# Reshaping a nanobody against a Legionellaceae phage envelope protein

The target was a phage envelope protein from Legionellaceae, or possibly one domain of it: MNSKIIHECTIGALEGRVSFPETVKKLIDINIERYHADLVRLEKVFYANNGETYIERLSFADCPCLTEQFDAETINAAIRSIQHNEIDYPEFLRRIIAGGCASYVVWIDGQFASYFGRKGECHIEKFPSQK

The starting binder was this nanobody: EVQLVESGGGLVQPGGSLRLSCAASGVTYRIVTAGWFRQAPGKGREFVATHSDFDDDDRTNYADSVKGRFTISRDNAGNSVYLQMNSLRAEDTAVYYCLFKTQDDDNWLDSEKYWGQGTQVTVSS

The predicted pose of the binder on its target:
């Protein structure tokens, strides 16, 4: 397992150098099946298909308080904004936390992401369609 | 090999105008996002404007600080993006970078970001 690539993807995303497609492509190449972001602990845990795990911290300024209400429209709008390069990854995180997102999972093998609220609310975001 | 060439920067008085240009060559996939970012000394790179046609969702957006003063446009034939900057202020002084993001229509994982080398804009009375 090449934790250097995982670290480069995490830091590159936080600094605006690495896109989500680039991240997913690199993680596929090193056999990562999924990763979990805990937005209370501010960390990501990556899971390889062989059971190995790796932890990366999320460090960014002005993390808002997690709200009790889960606002799927706010989360969807943040996803659209980062896809259009209108916001960076730290701002995306701030917006979904303010929208009540306590955690999310990127299911690389499943080809979707799940965003979770504090009471088990869930917003599903499928990966972009291929033509 | 992909190359980005920025131009149009310079020294201008407050209230003046400049037009920035950025041209891409060697691009294999479609440019889905073209935009401008800026960086003042000692600060992080800041969003200015984008035009993005991602997943059949076409939109243009501006930073609040430049709305009404700056206009982004594209020349699809030439793989170029422009930033018309009017009513310039001292706080607009920065190095301006163009951004192109490409994407393969057949495989969303084939996406690349390209940054220009930067062009200096200085607004000084």
């Amino acid at each position: 397992m090449n934790s250097k690539i995982i670290h480069e993807c995490t830091i590159g995303a936080l600094e605006g150098r690495v896109s989500f497609p680039e991240t997913v492509k690199k993680l596929i190449d090193i056999n990562i099946e999924r990763y979990h972001a805990d937005l209370v602990r501010l960390e990501k845990v990556f899971y390889a298909n062989n059971g190995e795990t790796y932890i990366e911290r999320l460090s960014f300024a002005d993390c808002p308080c997690l709200t009790e209400q889960f606002d799927a429209e706010t989360i969807n709008a943040a996803i659209r904004s980062i896809q259009h390069n209108e916001i960076d990854y730290p701002e995306f995180l701030r917006r979904i936390i303010a929208g009540g997102c306590a955690s999310y999972v990127v299911w690389i093998d499943g080809q979707f992401a799940s965003y979770f609220g504090r009471k088990g609310e869930c917003h599903i975001e499928k990966f972009p369609s291929q033509k | 090999e992909v190359q980005l060439v920025e131009s149009g920067g310079g020294l201008v008085q407050p209230g003046g105008s400049l037009r920035l240009s950025c041209a891409a060559s060697g691009v294999t996939y479609r440019i889905v996002t073209a935009g401008w970012f800026r960086q003042a000394p000692g600060k992080g790179r800041e969003f200015v404007a984008t035009h993005s046609d991602f997943d059949d969702d076409d939109r243009t957006n501006y930073a609040d600080s430049v709305k009404g003063r700056f206009t982004i446009s594209r020349d699809n034939a030439g793989n170029s993006v422009y930033l018309q900057m009017n009513s310039l202020r001292a706080e607009d002084t920065a190095v301006y970078y163009c951004l192109f993001k490409t994407q393969d229509d057949d495989n969303w994982l084939d996406s690349e970001k390209y940054w220009g080398q930067g062009t200096q804009v200085t607004v000084s009375s």

The site had two main parts. Target Gln83 and His84 ended a helix that ran into a loop bearing Asn85 and Glu86, and this polar stretch met all three CDRs and some framework. Nearby, target Phe20, Pro21, Val24, Phe127 and Pro128 formed a hydrophobic patch under binder Trp108.

All structures and outcomes here were computed, and none was checked by experiment. Each step edited the best design so far, called the parent. Residues are numbered sequentially along each chain, without an antibody scheme.

## The end of CDR3

The first step put threonine in place of binder Lys113, and predicted binding proved superior to the parent's. The lysine had hydrogen-bonded to the backbone of target Gly16, whereas threonine only grazed Ser19. The contacts did not explain the gain, though a long, flexible side chain may have been costly to hold still. The edit was kept.

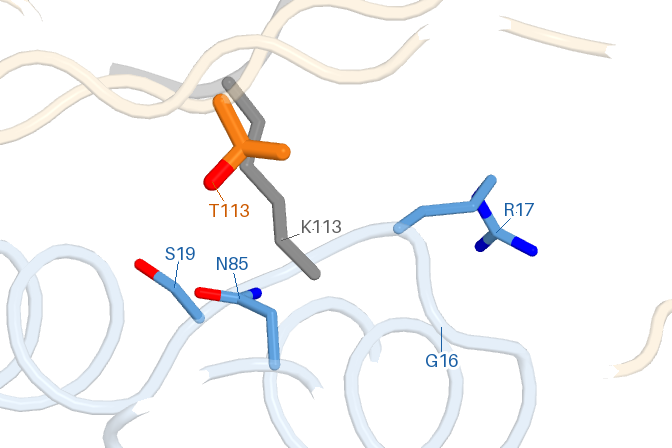
Threonine in place of binder Lys113 near target Gly16, Arg17, Ser19 and Asn85, with the old side chain gray, the new one orange and target residues blue. Here and below, any dashes link polar atoms that lie close in one sampled model; the text counts only contacts that most of the models share.

## CDR2 and the helix ending at His84

With leucine in place of binder Asp57 and tryptophan in place of Asp106, predicted recognition was poorer than in the parent. Asp57 had hydrogen-bonded to target His84 and packed against it, but leucine merely brushed His84 and Arg80. Trp106 rested on target Lys131, which the aspartate had hardly reached, and binder Lys101 stopped packing on Asn85. Losing a polar partner for the histidine may have mattered, but neither edit was tried alone.

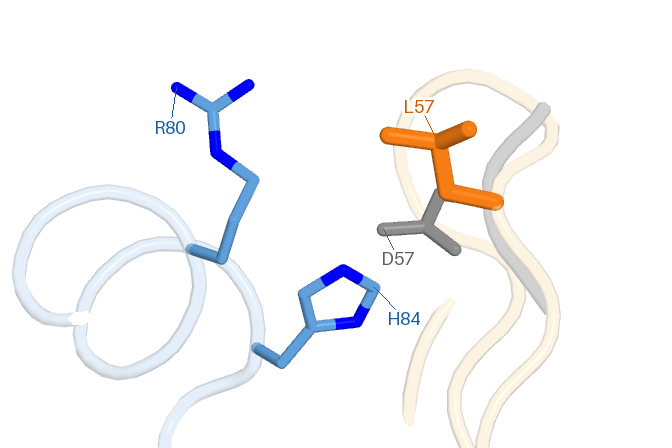
Leucine in place of binder Asp57, with target Arg80 and His84.

Leucine in place of binder Ser52 was a severe downgrade to predicted binding. The serine had sat against target His84 and hydrogen-bonded to it, and the variant could not be placed reliably on the target. Probably there was too little room for a branched side chain that also offered no hydrogen bond.

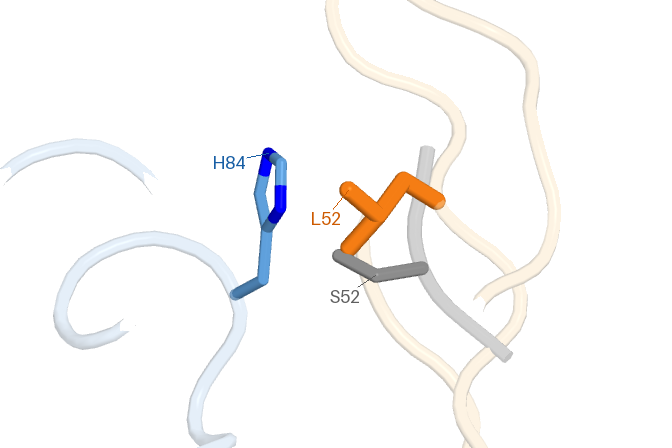
Leucine in place of binder Ser52, with target His84.

When proline went in place of binder Phe54, predicted affinity rose. The phenyl ring had lain against target Gln83 and Pro128, while proline made no lasting contact. Target His84 exchanged binder Ser52 for Thr33 as a hydrogen-bonding and packing partner, and Asn85 now packed against binder Phe37 instead of Thr33. I suspect that proline, by restricting the backbone or removing bulk, let its neighbors settle better. This variant became the parent.

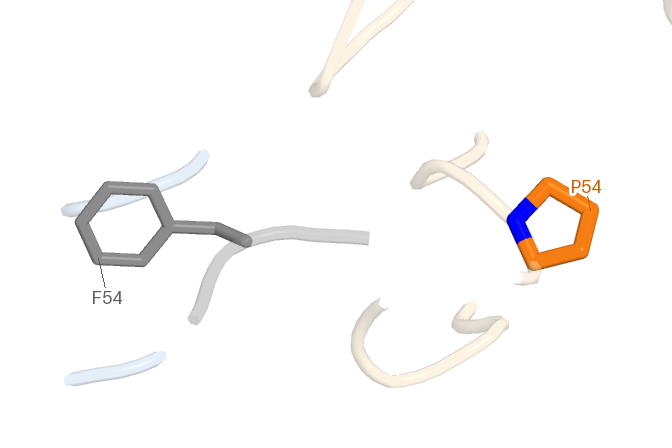
Proline in place of binder Phe54, with the old binder laid onto the new pose and no target residue close enough to draw.

## Around Asn85, Glu86 and Pro21

The binder was next modified with leucine in place of Arg59 and threonine in place of Leu99, and its predicted affinity fell sharply. Arg59 had formed a salt bridge with target Glu86, hydrogen-bonded to Ser81 and packed along Arg80 and His84. Leucine kept only a glancing contact with His84. Thr99 hydrogen-bonded to target Asn85 where leucine had packed, while binder Phe37 and Lys101 each lost an interaction with that asparagine. The missing salt bridge was an obvious suspect, although either edit could have contributed.

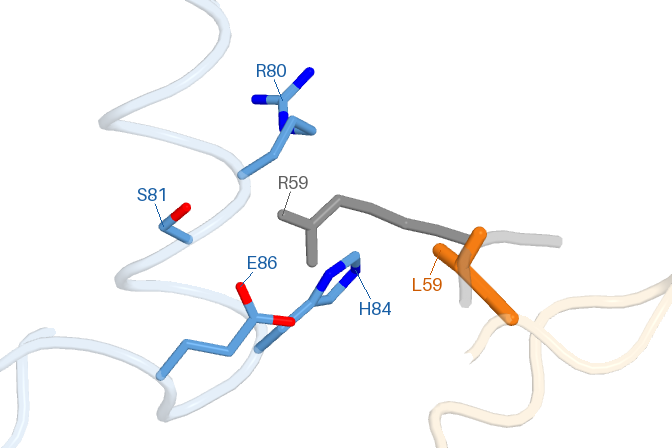
Leucine in place of binder Arg59, with target Arg80, Ser81, His84 and Glu86.

Set against the parent, a variant with tryptophan in place of binder Lys101 was essentially indistinguishable in predicted binding. Lysine had hydrogen-bonded to target Asn85 and the Gln83 backbone, whereas the indole packed against Pro21, His84 and Asn85. The pose shifted, bringing binder Thr33 to the His84 backbone and Glu86, and moving Phe37 from target Asn85 to Asp88. New packing apparently balanced the lost hydrogen bonds, and the parent was retained.

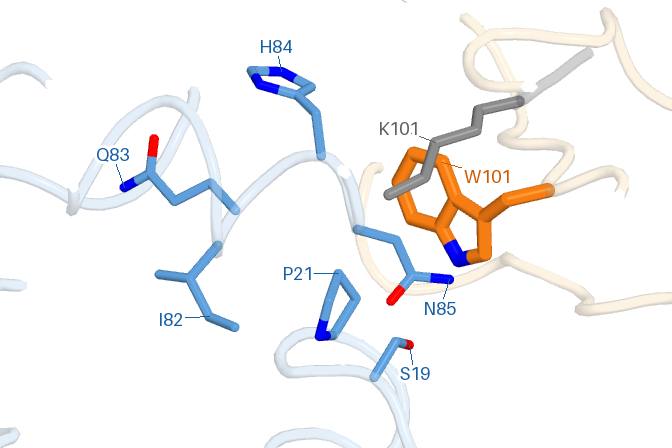
Tryptophan in place of binder Lys101, with target residues including Pro21, Gln83, His84 and Asn85.

With isoleucine in place of binder Asp57 and tyrosine in place of Ser111, predicted recognition was far poorer. Asp57 had hydrogen-bonded to target His84 and Ser111 had sat against Pro21, but the variant had no convincing bound arrangement. A hydrophobic residue at 57 had again accompanied a loss, though the large tyrosine might equally have crowded Pro21.

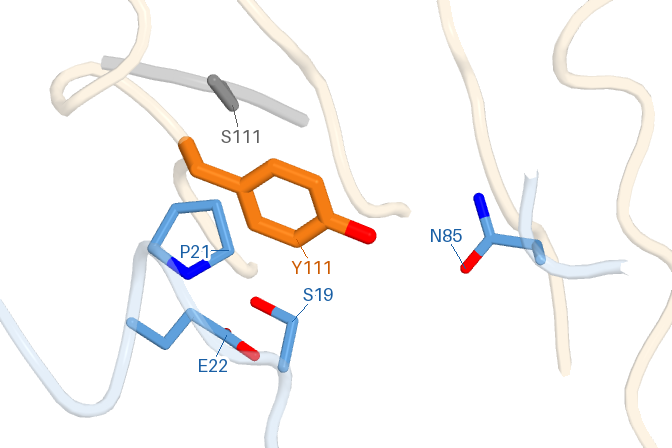
Tyrosine in place of binder Ser111, with target Ser19, Pro21, Glu22 and Asn85.

Threonine in place of both binder Leu99 and Asn107 amounted to a major downgrade in predicted binding. This time Thr99 made no stable contact where leucine had packed on target Asn85, and position 107 skimmed Gln130 both before and after. Binder Phe37 also left Asn85, and the hydrogen bonds from Thr33 to target His84 and from Arg59 to Ser81 disappeared. Suspicion fell on position 99, without this pair proving it.

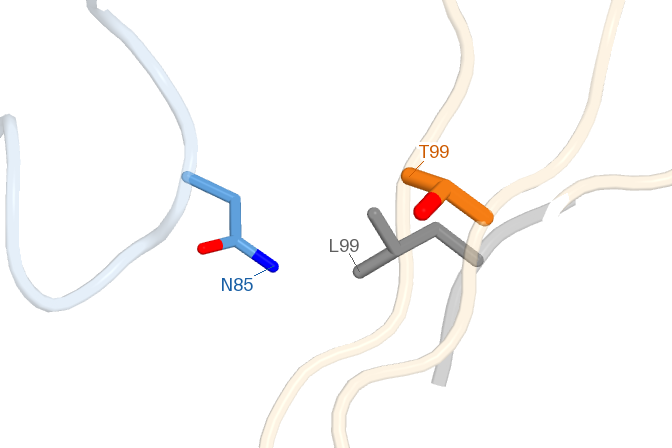
Threonine in place of binder Leu99, with target Asn85.

When arginine alone went in place of binder Leu99, predicted affinity fell steeply. The leucine's packing on target Asn85 gave way to a complex with no dependable pose. Together with the threonine variants, this suggested that the position needed a medium-sized nonpolar side chain, even opposite a polar residue.

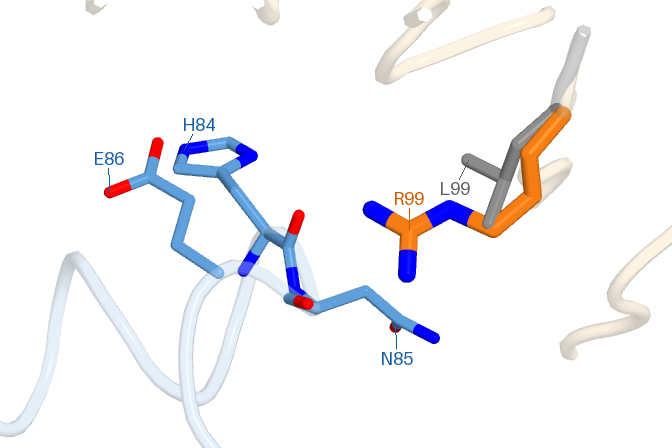
Arginine in place of binder Leu99, with the variant laid onto the parent's pose beside target His84, Asn85 and Glu86.

## The middle of CDR3

The binder then received glycine in place of Asp105, and its predicted affinity dropped a long way. The aspartate had only fleetingly met target Ser129, Gln130 and Lys131, and glycine had no steady partner. Further off, target His84 returned from binder Thr33 to Ser52, and Phe37 lost Asn85. Glycine may have loosened CDR3 enough to undo the arrangement that had arrived with Pro54.

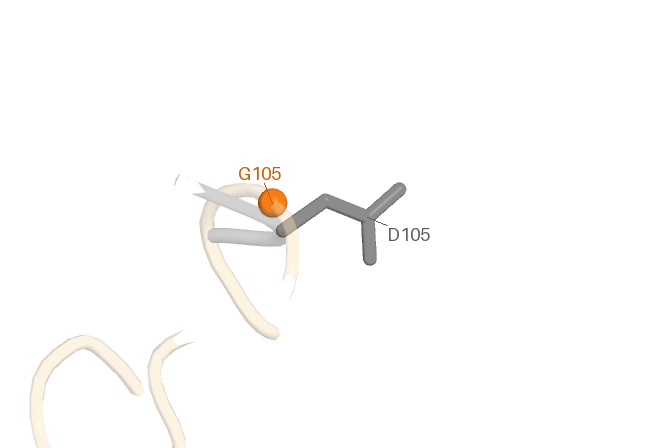
Glycine in place of binder Asp105, with the old binder laid onto the new pose and no target residue near enough to show.

A variant combining tryptophan in place of binder Lys101 with glycine in place of Asp105 was superior to the parent in predicted binding. Trp101 traded the lysine's hydrogen bonds for packing on target His84 and Asn85, while Gly105 again made no steady contact. The pose shifted, and binder Thr33 hydrogen-bonded to the His84 backbone and packed on Glu86. Framework Arg45 also gained a backbone-to-backbone hydrogen bond with target Glu15.

Separately, these edits had been neutral and strongly unfavorable, so the gain belonged to the pair. Perhaps the freedom glycine gave the loop paid off only once tryptophan had changed the pose. Both were carried forward.

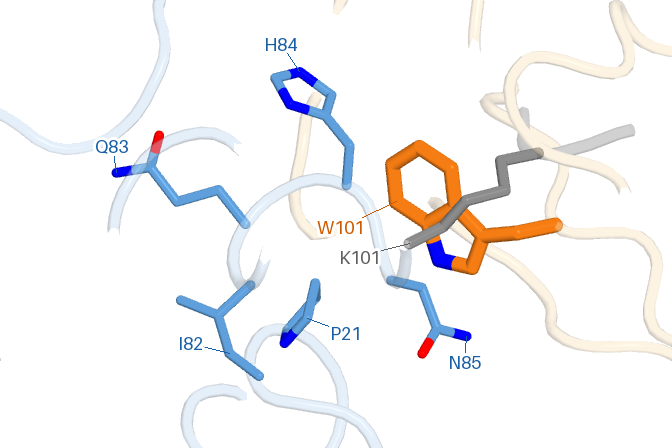
Tryptophan in place of binder Lys101, with target Pro21, Ile82, Gln83, His84 and Asn85.

## CDR1 against His84 and Glu86

With serine in place of binder Thr33 and lysine in place of Glu112, predicted recognition was much poorer than in the new parent. Serine kept the hydrogen bond to the target His84 backbone but lost the packing on Glu86. Neither residue at 112 held a contact. The bonds from binder Arg45 to target Glu15 and from Ser52 to Glu86 also went, as did the packing Pro54 had by then acquired on His84.

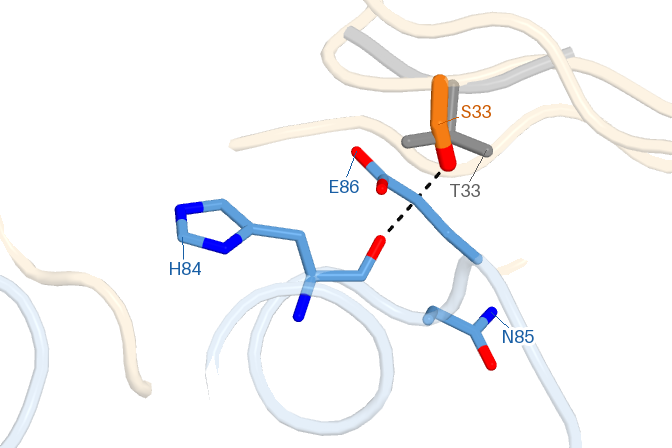
Serine in place of binder Thr33, with target His84, Asn85 and Glu86.

On its own, serine in place of binder Thr33 was also a large downgrade to predicted binding, so the lysine was not needed to explain the previous loss. Serine hydrogen-bonded to the backbone of target His84 and Asn85, yet Glu86 lost its contacts with binder positions 33 and 52, and Pro54 again left His84. Threonine's methyl group seemed to brace this cluster in a way that extra hydrogen bonding could not replace.

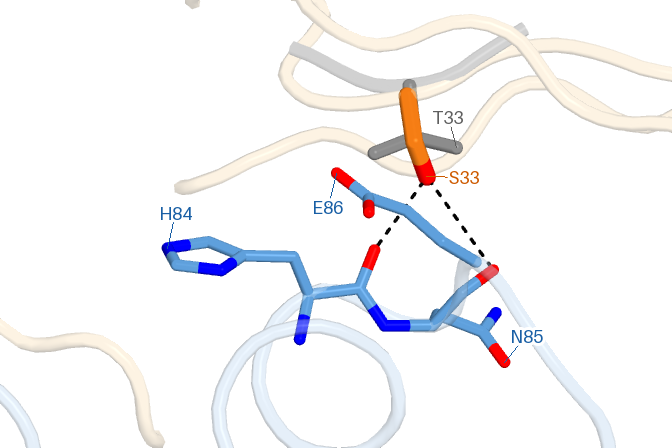
Serine in place of binder Thr33 as a single edit, with target His84, Asn85 and Glu86.

## The hydrophobic patch and its rim

When tyrosine went in place of binder Trp108, predicted affinity held about level. The smaller ring still packed on target Phe20, Pro21 and Pro128 and preserved the hydrogen bond to the Gln83 backbone. It gave up Val24 and Phe127 but gained packing on Gln83 and a backbone hydrogen bond to Ser129, while binder Asp110 formed a salt bridge with target Lys25. These changes seemed to cancel, and tryptophan stayed.

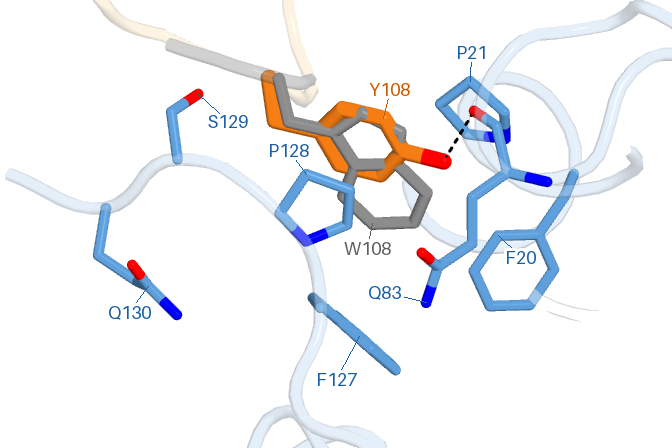
Tyrosine in place of binder Trp108, with target residues including Phe20, Pro21, Gln83, Phe127, Pro128 and Ser129.

The binder was modified with histidine in place of Ser111, and its predicted affinity fell. Serine had scarcely reached target Pro21, whereas histidine packed on both Pro21 and Glu22. However, binder Trp108 lost its hydrogen bond to the Gln83 backbone, and Thr113 lost one it had come to make with target Asn85. The added bulk may have nudged CDR3 out of position, and the serine was kept.

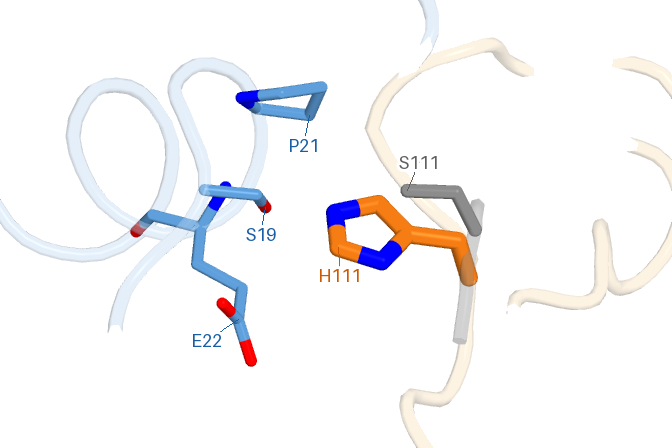
Histidine in place of binder Ser111, with target Ser19, Pro21 and Glu22.

## The resulting complex

The best design carried proline in place of Phe54, tryptophan in place of Lys101, glycine in place of Asp105 and threonine in place of Lys113. Its interface was modelled with confidence, and it was predicted to bind far better than the starting nanobody.

Its sequence was: EVQLVESGGGLVQPGGSLRLSCAASGVTYRIVTAGWFRQAPGKGREFVATHSDPDDDDRTNYADSVKGRFTISRDNAGNSVYLQMNSLRAEDTAVYYCLFWTQDGDNWLDSETYWGQGTQVTVSS

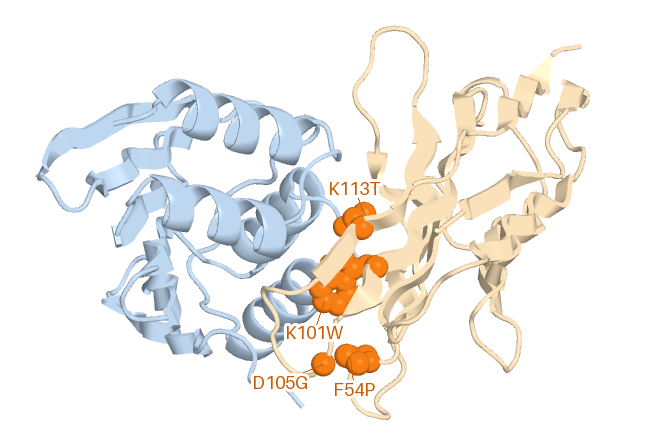
The whole final complex, with the target pale blue, the binder pale orange and side chains that differ from the start shown as orange spheres.

## What the target wanted

The predictions favored a close fit around target His84, Asn85 and Glu86. On the binder, that meant threonine at 33, a small polar residue at 52, proline at 54 and leucine at 99. Trp101 helped when paired with Gly105, and threonine outdid lysine at 113. Arg59, salt-bridged to target Glu86, and Asp57 looked worth keeping, though both were changed only in pairs. Framework Arg45, Phe47 and Asn61 extended the modelled interface, and the hydrophobic patch accepted either tryptophan or tyrosine at binder position 108.

The predictions argued against added bulk at binder positions 52 and 111, polar or charged replacements at 99, trimming Thr33 to serine, and introducing Gly105 without Trp101. New contacts at an edited position were a poor guide when its neighbors lost their hold on the stretch from target Gln83 to Glu86.